Tuning a nanobody against archaeal Rpo5

Rpo5 is a small subunit of the archaeal DNA-directed RNA polymerase. The site considered here lies where a helix meets an exposed strand and nearby loops. All structures and binding effects are computed rather than measured, and may be mistaken.

Target: MSEEPETVQVFNVLNHELVPVHEVLDEDEAKALMARYGVKEDQLPKIQVADPAARAAGARPGDIIRVVRMSPTAGKAVAYRFVVEY

Starting nanobody: QVQLVESGGGLVQAGGSLRLSCAASGNNFSIISMGWYRQTPGSQRELVATIKDLRTNYAGNTNYVDSVKGRFTISGDNAKNTVYLQMSSLKPEDTAVYYCNLLALIIAEMEEKNYWGQGTQVTVSS

Here is the predicted structure of the unmutated complex.
């Protein structure tokens, strides 16, 4: 088996059951989320663009990230975060 | 924060009917789905029926385990944040503790969370 580069290893870690998956929402998804729940960007909990998982997902300031974690006891858990740079 | 209040269980003879109710209460949450699960001692909790988005009720909005199709009906009242399970043609194998489940978005945290009721006993005698 050939050894894979660090980029593939980071991706595998993000997909591992112990590390939540971070996905950047596209513009339409972000608008739909905010409209459905009646929230504005400034009301969303924040994540730093420098956060390793945000960086691995390719996030930029102003993006919304969907965080999906799988728990053996609680099942799928979804959270949303607004990307900021302070 | 979010609480579930279940009612409607009890003892009934085979062939009988029961209606379960579960009301969700609390502040600043949005219902994604509600449903009913059941469990017998020593077994895993089994899905019975689910309903997405209590605000609309259409064909793709509900799901049932095969063993209850045609006998059980899930419905919702979005004004009351309440889900119902109408159980008809009950059989002894339907005997279980029935649990209400809520998948909600908690708006203050922007997180989806599962909530479970305390359970209500349904006993179907021969």
């Amino acid at each position: 088996m050939s050894e894979e580069p660090e980029t593939v290893q980071v991706f595998n870690v993000l997909n591992h059951e112990l590390v939540p998956v971070h996905e950047v929402l596209d513009e339409d998804e972000a608008k739909a989320l905010m409209a459905r729940y009646g929230v504005k960007e400034d009301q969303l909990p924040k994540i730093q663009v420098a956060d390793p998982a945000a960086r691995a997902a390719g996030a930029r300031p102003g993006d919304i990230i969907r965080v999906v974690r799988m728990s053996p006891t609680a099942g799928k858990a979804v959270a949303y975060r607004f990307v900021v740079e302070y | 924060q979010v609480q579930l209040v279940e009612s409607g269980g009890g003892l009934v003879q085979a062939g009988g009917s029961l209606r379960l109710s579960c009301a969700a209460s609390g502040n600043n949450f949005s219902i994604i789905s509600m449903g009913w699960y059941r469990q017998t001692p020593g077994s895993q909790r089994e899905l019975v029926a689910t309903i997405k988005d209590l605000r609309t009720n259409y064909a793709g909005n509900t799901n049932y385990v095969d063993s209850v199709k045609g006998r059980f009906t899930i419905s919702g009242d979005n004004a009351k944040n309440t889900v119902y399970l109408q159980m008809s043609s009950l059989k002894p194998e339907d005997t279980a503790v029935y649990y209400c489940n809520l998948l909600a978005l908690i708006i203050a945290e922007m997180e989806e969370k599962n909530y479970w009721g305390q359970g209500t006993q349904v006993t179907v005698s021969s």

Residues are numbered sequentially along each chain, not by an antibody scheme. At the start, the binder's CDR3 loop runs along the target strand from Val78 to Arg81, while CDR1 touches target Tyr37. Every swap is in the binder, and each design is built from and compared with the best so far, called the parent.

The first design combines E109Q and E112Y. Both glutamates hydrogen-bond through their backbones, Glu109 to target Arg81 and Glu112 to Val78, which it also rests against. The pair seems to diminish predicted affinity sharply, and no reliable pose emerges. Lost charge or added bulk could be responsible.

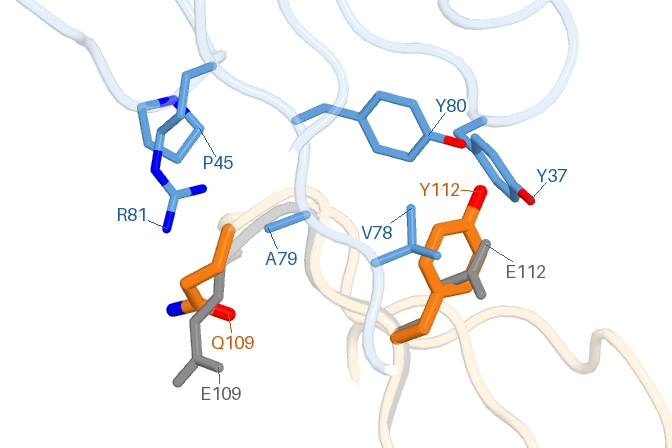
E109Q and E112Y near target Val78, Tyr80 and Arg81, with old side chains gray, new ones orange and target residues blue. In every panel, a dashed line is a polar contact in that particular model; a bond that most other predictions lack is treated as absent in the text.

Next come S30Y and N114I. Ser30 lies against target Tyr37, and Asn114 grazes Ala74 and Lys76. This variant's affinity probably rises above the parent's, and it becomes the new parent. Tyr30 covers both Arg36 and Tyr37, binder Ile107 now meets Tyr37, and Ile114 makes no lasting contact. A ring spread over the helix is a plausible cause, though neither swap is tested alone.

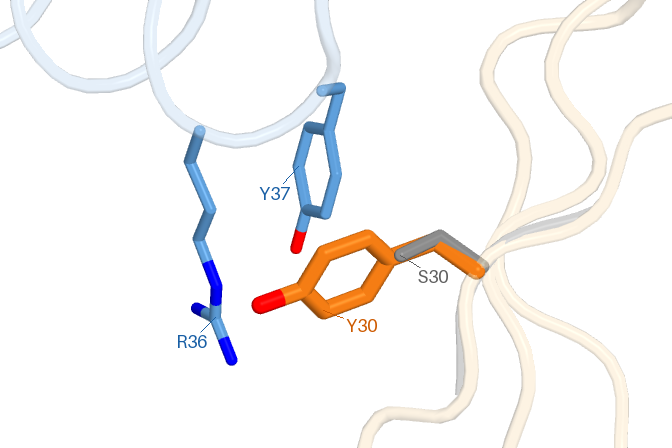
S30Y beside target Arg36 and Tyr37.

Y30R and I107E replace that ring and an isoleucine nestled against target Tyr37 and Val39. The variant is predicted to engage the target far less strongly, with no dependable pose. Arginine may repel Arg36, and glutamate brings charge to a greasy patch.

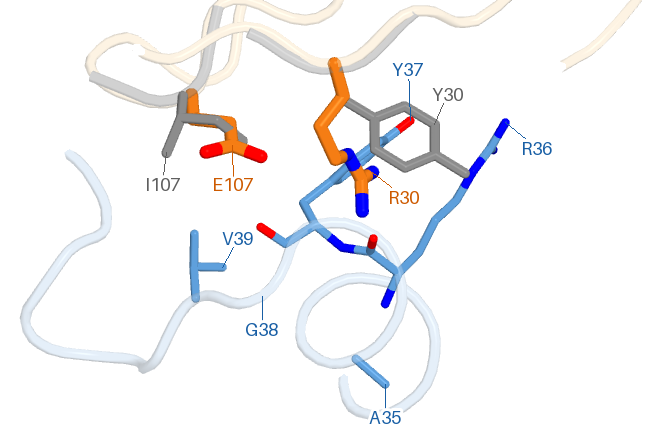
Y30R and I107E near target Arg36, Tyr37 and Val39.

Another design joins I32E, L105F, M110F and E111D. Ile32 brushes target Arg36 and Tyr37, Leu105 touches Tyr37 and Tyr80, and Glu111 lies on Ala79. Met110 sits among Leu33, Val39, Leu44, Pro45 and Tyr80. Together the swaps seem to cut predicted affinity steeply. With the pose unresolved, no single culprit stands out.

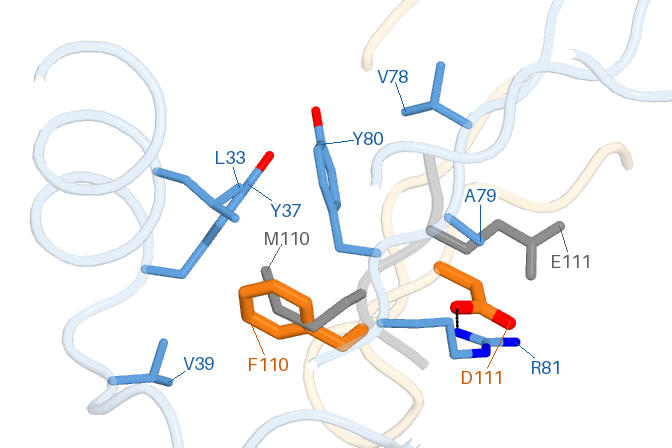
M110F and E111D near target Val39, Ala79, Tyr80 and Arg81.

E109D shortens the residue whose backbone bonds to target Arg81, and I114L alters one with no steady partner. Affinity probably sinks below the parent's. Asp109 keeps the bond and Leu114 skims Ala74, so the contacts leave the drop unexplained.

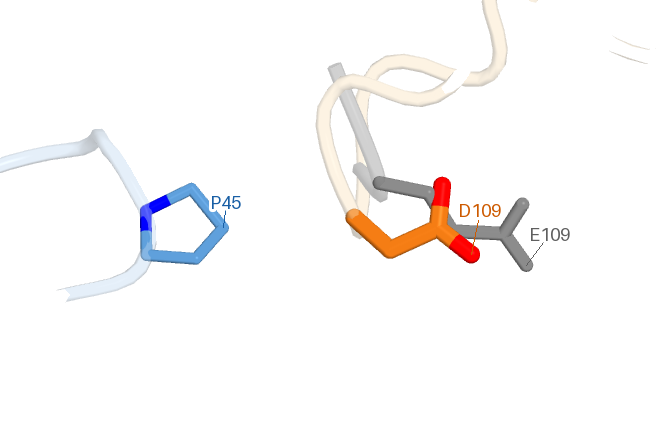
E109D beside target Pro45.

I107F and M110F put rings in place of the isoleucine on target Tyr37 and Val39 and the methionine in the hydrophobic pocket. The variant is expected to bind less strongly. Phe107 loses Val39, while Phe110 trades Leu33 for Tyr37 and keeps its backbone bond to Tyr80. Binder Glu112 also reaches Tyr80. The pocket admits a ring, but rigid side chains may fit this surface less closely.

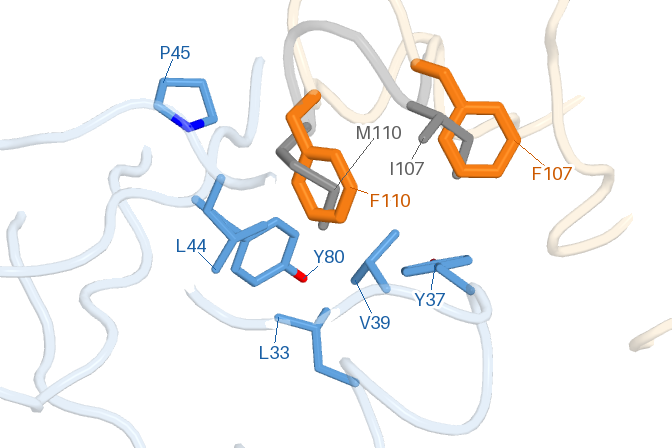
I107F and M110F among target Leu33, Tyr37, Val39 and Tyr80.

L105G and M110T change two residues that both lean on target Tyr80. They seem to weaken predicted binding greatly, leaving no convincing pose. Both remove nonpolar surface, which likely hollows out the interface.

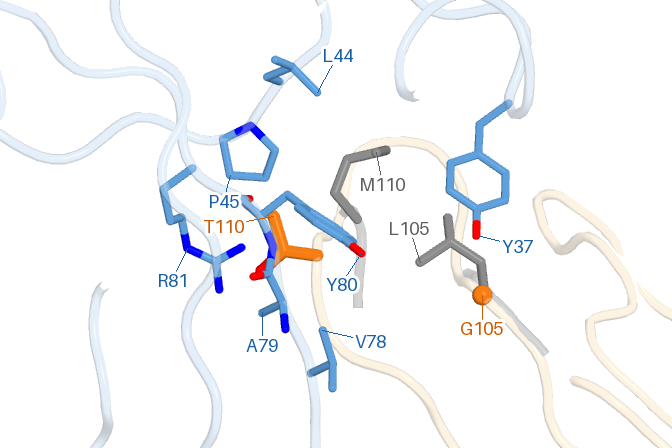
L105G and M110T near target Tyr37, Leu44 and Tyr80.

Y30S, E109G, K113Y and I114N alter the ring on the target helix, the backbone partner of Arg81, and two residues without steady contacts. Affinity probably falls far below the parent's, and the pose is uncertain. The starting binder docks with Ser30 and Asn114, so suspicion falls on the flexible glycine or on Tyr113.

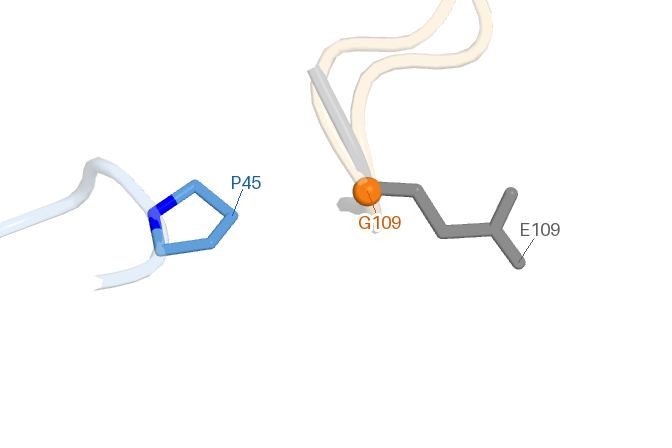
E109G beside target Pro45.

I107W and M110I revisit the isoleucine on target Tyr37 and Val39 and the pocket methionine. The modelled variant engages much less strongly and finds no clear pose. Tryptophan may be too large, and isoleucine, branched near the backbone, lacks methionine's reach.

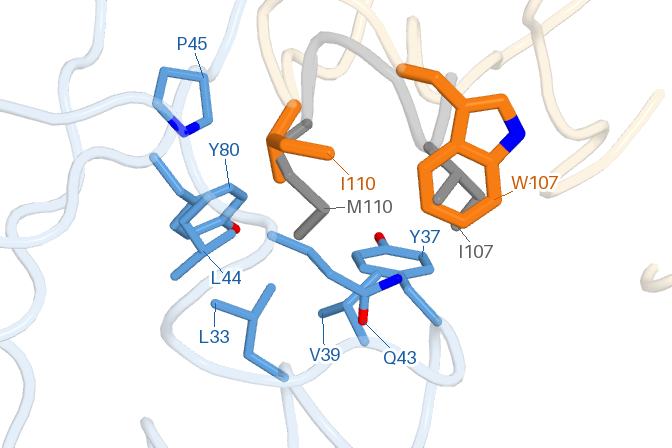
I107W and M110I near target Tyr37, Val39, Leu44 and Tyr80.

I32V, M110V, E111S and E112L change a light contact with the target helix and the stretch lying along Val78, Ala79 and Tyr80. They seem to lower predicted affinity severely, with no trustworthy pose. An underfilled pocket and the loss of acidic side chains are both possible causes.

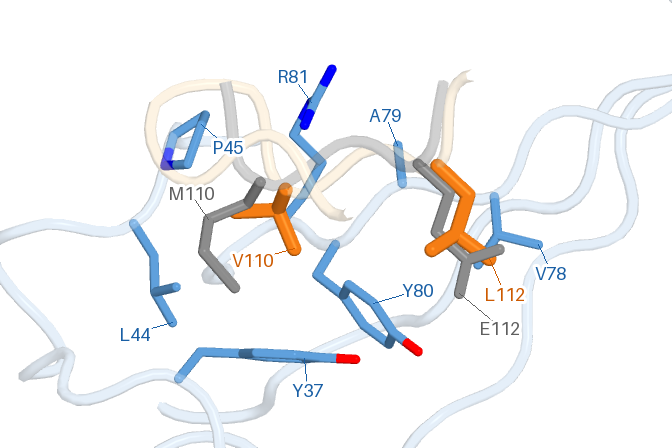
M110V and E112L near target Leu44, Val78 and Tyr80.

Y30T and E111Y replace the ring on target Arg36 and Tyr37 and the glutamate on Ala79. Affinity probably ends up far below the parent's, and the binder has no settled placement. Threonine covers less of the helix, while tyrosine removes a negative charge near Arg81.

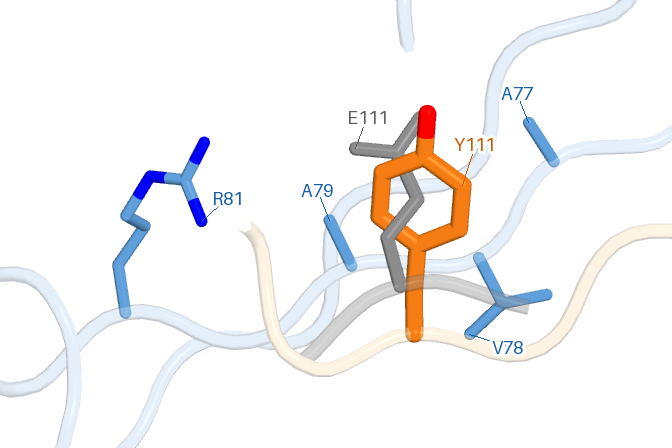
E111Y near target Ala79 and Arg81.

Y30M and I107L keep nonpolar character at two residues that touch target Tyr37. The variant is predicted to bind far less strongly, again without a firm pose. Shape may matter here as well as greasiness.

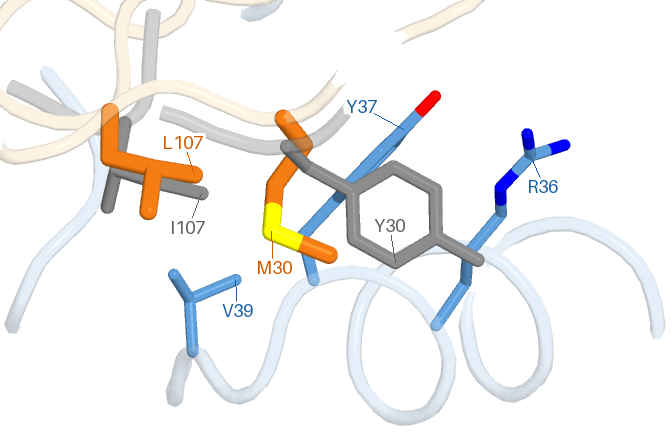
Y30M and I107L near target Arg36, Tyr37 and Val39.

The next design combines Y30F, I32N, A108S and I114Y. Tyr30 lies on target Arg36 and Tyr37, which Ile32 only brushes. Ala108 grazes Pro45, and Ile114 has no steady partner. The swaps seem to enhance predicted affinity, and this design becomes the parent.

Phe30 keeps the ring's contacts, and Asn32 hydrogen-bonds to Arg36 and Tyr37. Tyr114 lies across Ala74, Gly75 and Lys76, bonding to the Lys76 backbone, while Ser108 has no lasting contact. Binder Glu112 adds contacts with Ala77 and Val78, Met110 shifts from Leu33 to Tyr37, and Glu111 forms salt bridges with Arg69 and Arg81. New grips at both ends of the site likely help, but the credit cannot be divided.

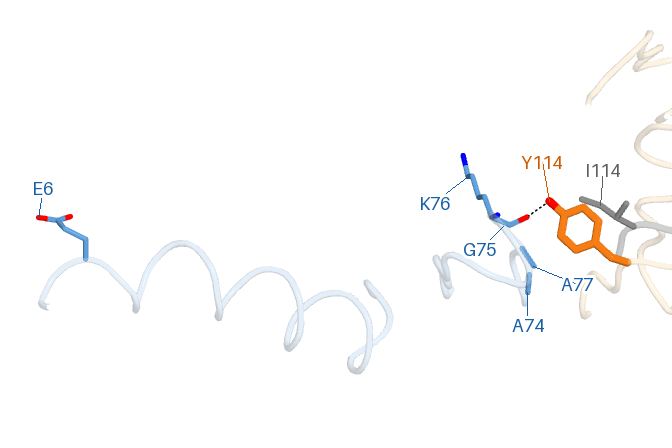
I114Y beside target Ala74, Gly75 and Lys76.

N32R and E109Q change the asparagine bonded to target Arg36 and Tyr37 and the glutamate whose backbone meets Arg81. Affinity probably drops below the parent's. Gln109 keeps its bond, but Arg32 loses the asparagine's bonds and sits close to Arg36, which binder Phe30 no longer touches. Repulsion between the arginines is a likely contributor.

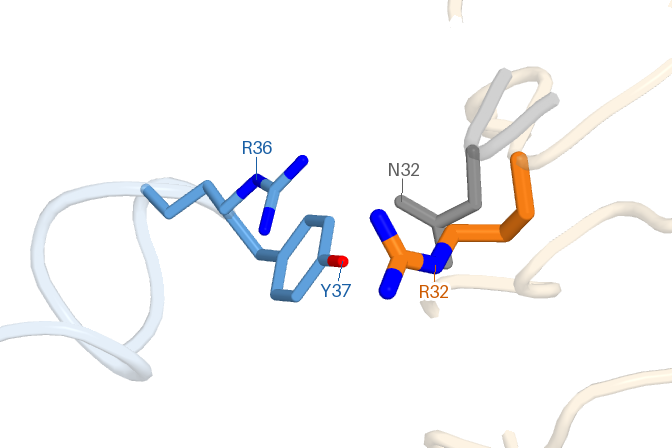
N32R beside target Arg36 and Tyr37.

F30Y, L105P, E111D and Y114F alter contacts with the target's helix, Tyr80, the Arg69 and Arg81 pair, and the Lys76 backbone, respectively. The variant is expected to engage far less strongly, and its pose is unresolved. Tyr30 served an earlier parent, so likelier causes are proline's rigidity, aspartate's shorter reach or the missing hydroxyl at 114.

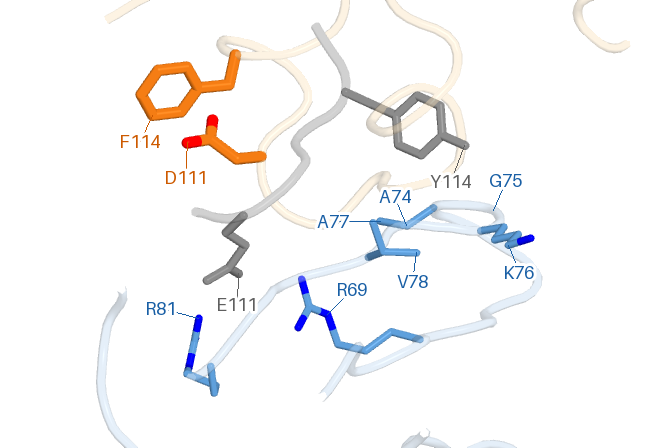
E111D and Y114F near target Arg69, Lys76 and Arg81.

F30W and N32Q enlarge the two CDR1 residues that meet target Arg36 and Tyr37. They seem to diminish predicted affinity. Trp30 still touches Tyr37 and Gln32 bonds to it, but both lose Arg36, suggesting that the smaller pair fits the helix better.

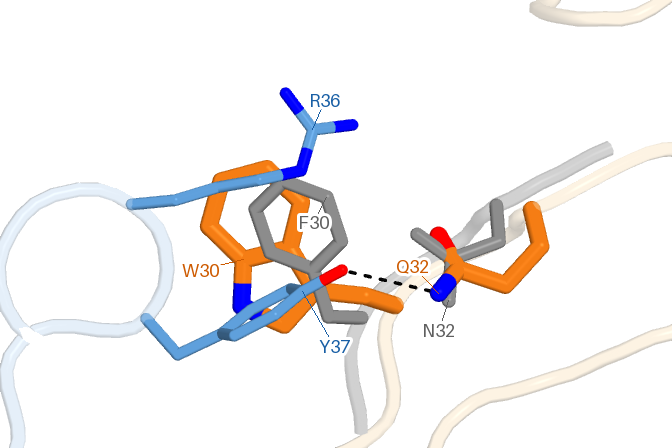
F30W and N32Q beside target Arg36 and Tyr37.

N32H and E109D again change the hydrogen-bonding partners of the target helix and Arg81. Affinity probably slips below the parent's. Asp109 keeps its backbone bond, while His32 bonds only to Tyr37. Losing Arg36 may matter, though E109D also appeared in an earlier design predicted to be weaker.

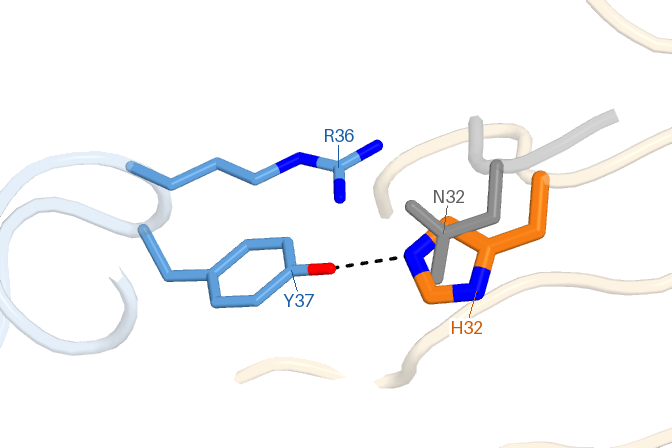
N32H beside target Arg36 and Tyr37.

N32S and L105F replace the same asparagine and the leucine touching target Tyr37 and Tyr80. The modelled variant binds much less strongly, and its pose shifts. Ser32 still bonds to Tyr37 and, through its backbone, to Arg36, but Phe105 trades Tyr80 for Val39. In the binder, Phe30 loses Arg36, Ile107 loses Tyr37 and Glu109 loses Arg81, although Glu112 gains bonds to both tyrosines. The larger ring may be levering the loop out of place.

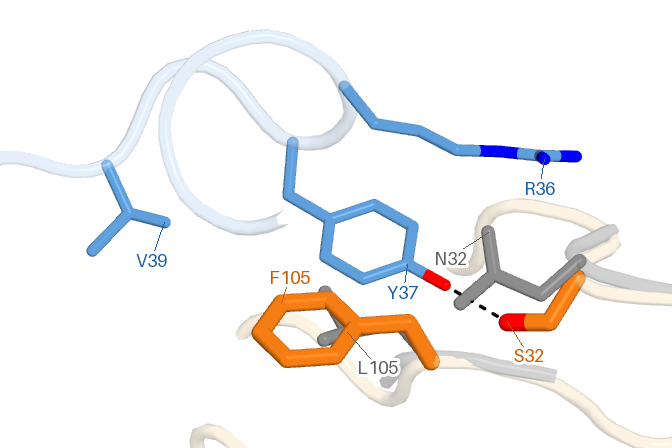
N32S and L105F near target Arg36, Tyr37 and Val39.

N32L, L103I, I107V and E112D change the asparagine bonded to the target helix, a leucine grazing Lys76, the isoleucine on Tyr37, and the glutamate against Ala77 and Val78. They seem to reduce predicted affinity greatly. Leu32 cannot form side-chain hydrogen bonds, Ile103 loses steady contact and Val107 only skims the target. Asp112 keeps its backbone pairing but loses Ala77 and the extra bond to Val78. These losses likely add up.

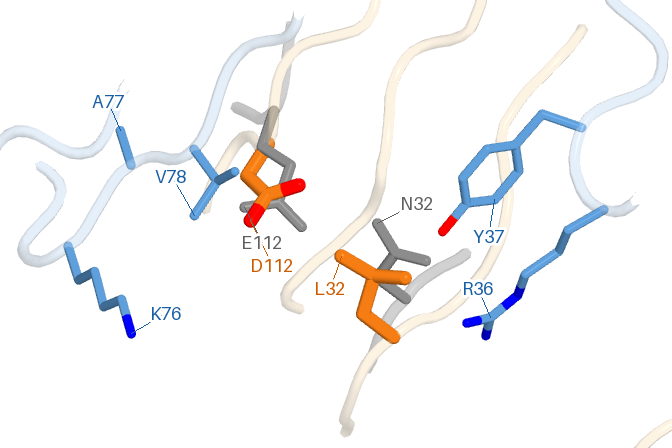
N32L and E112D near target Arg36, Tyr37, Ala77 and Val78.

The best design overall carries S30F, I32N, A108S and N114Y relative to the start. It is predicted to bind far better than the starting nanobody, with a confidently modelled interface.

Final nanobody: QVQLVESGGGLVQAGGSLRLSCAASGNNFFINSMGWYRQTPGSQRELVATIKDLRTNYAGNTNYVDSVKGRFTISGDNAKNTVYLQMSSLKPEDTAVYYCNLLALIISEMEEKYYWGQGTQVTVSS

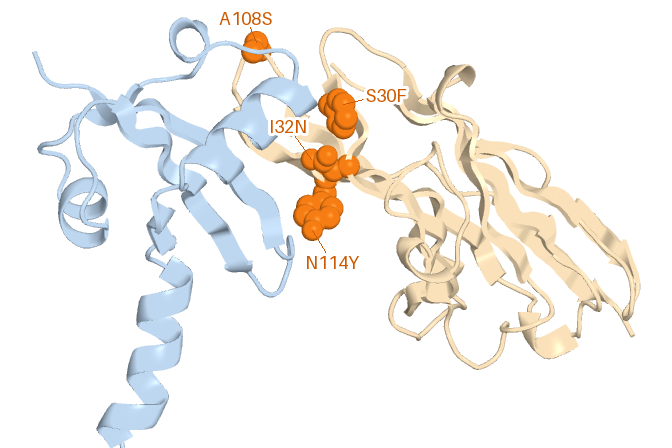
The final complex, with the target pale blue, the binder pale orange and side chains that differ from the start as orange spheres.

For this target, the predictions favor a CDR3 whose backbone pairs with Val78 and Tyr80. Binder Met110 supplies a long, flexible side chain for the hydrophobic pocket, supported by Leu105 and Ile107 on target Tyr37. Glutamates are preferred at binder positions 109, 111 and 112, with Glu111 reaching target Arg69 and Arg81. The target helix suits a single aromatic ring at binder position 30 and a compact amide at 32, while the loop leading to Lys76 suits a tyrosine at 114.

The predictions argue against positive charge near target Arg36, shortening the glutamates, and resizing or branching the binder's hydrophobic contacts. Since every design changes several residues, these preferences are inferences from combinations.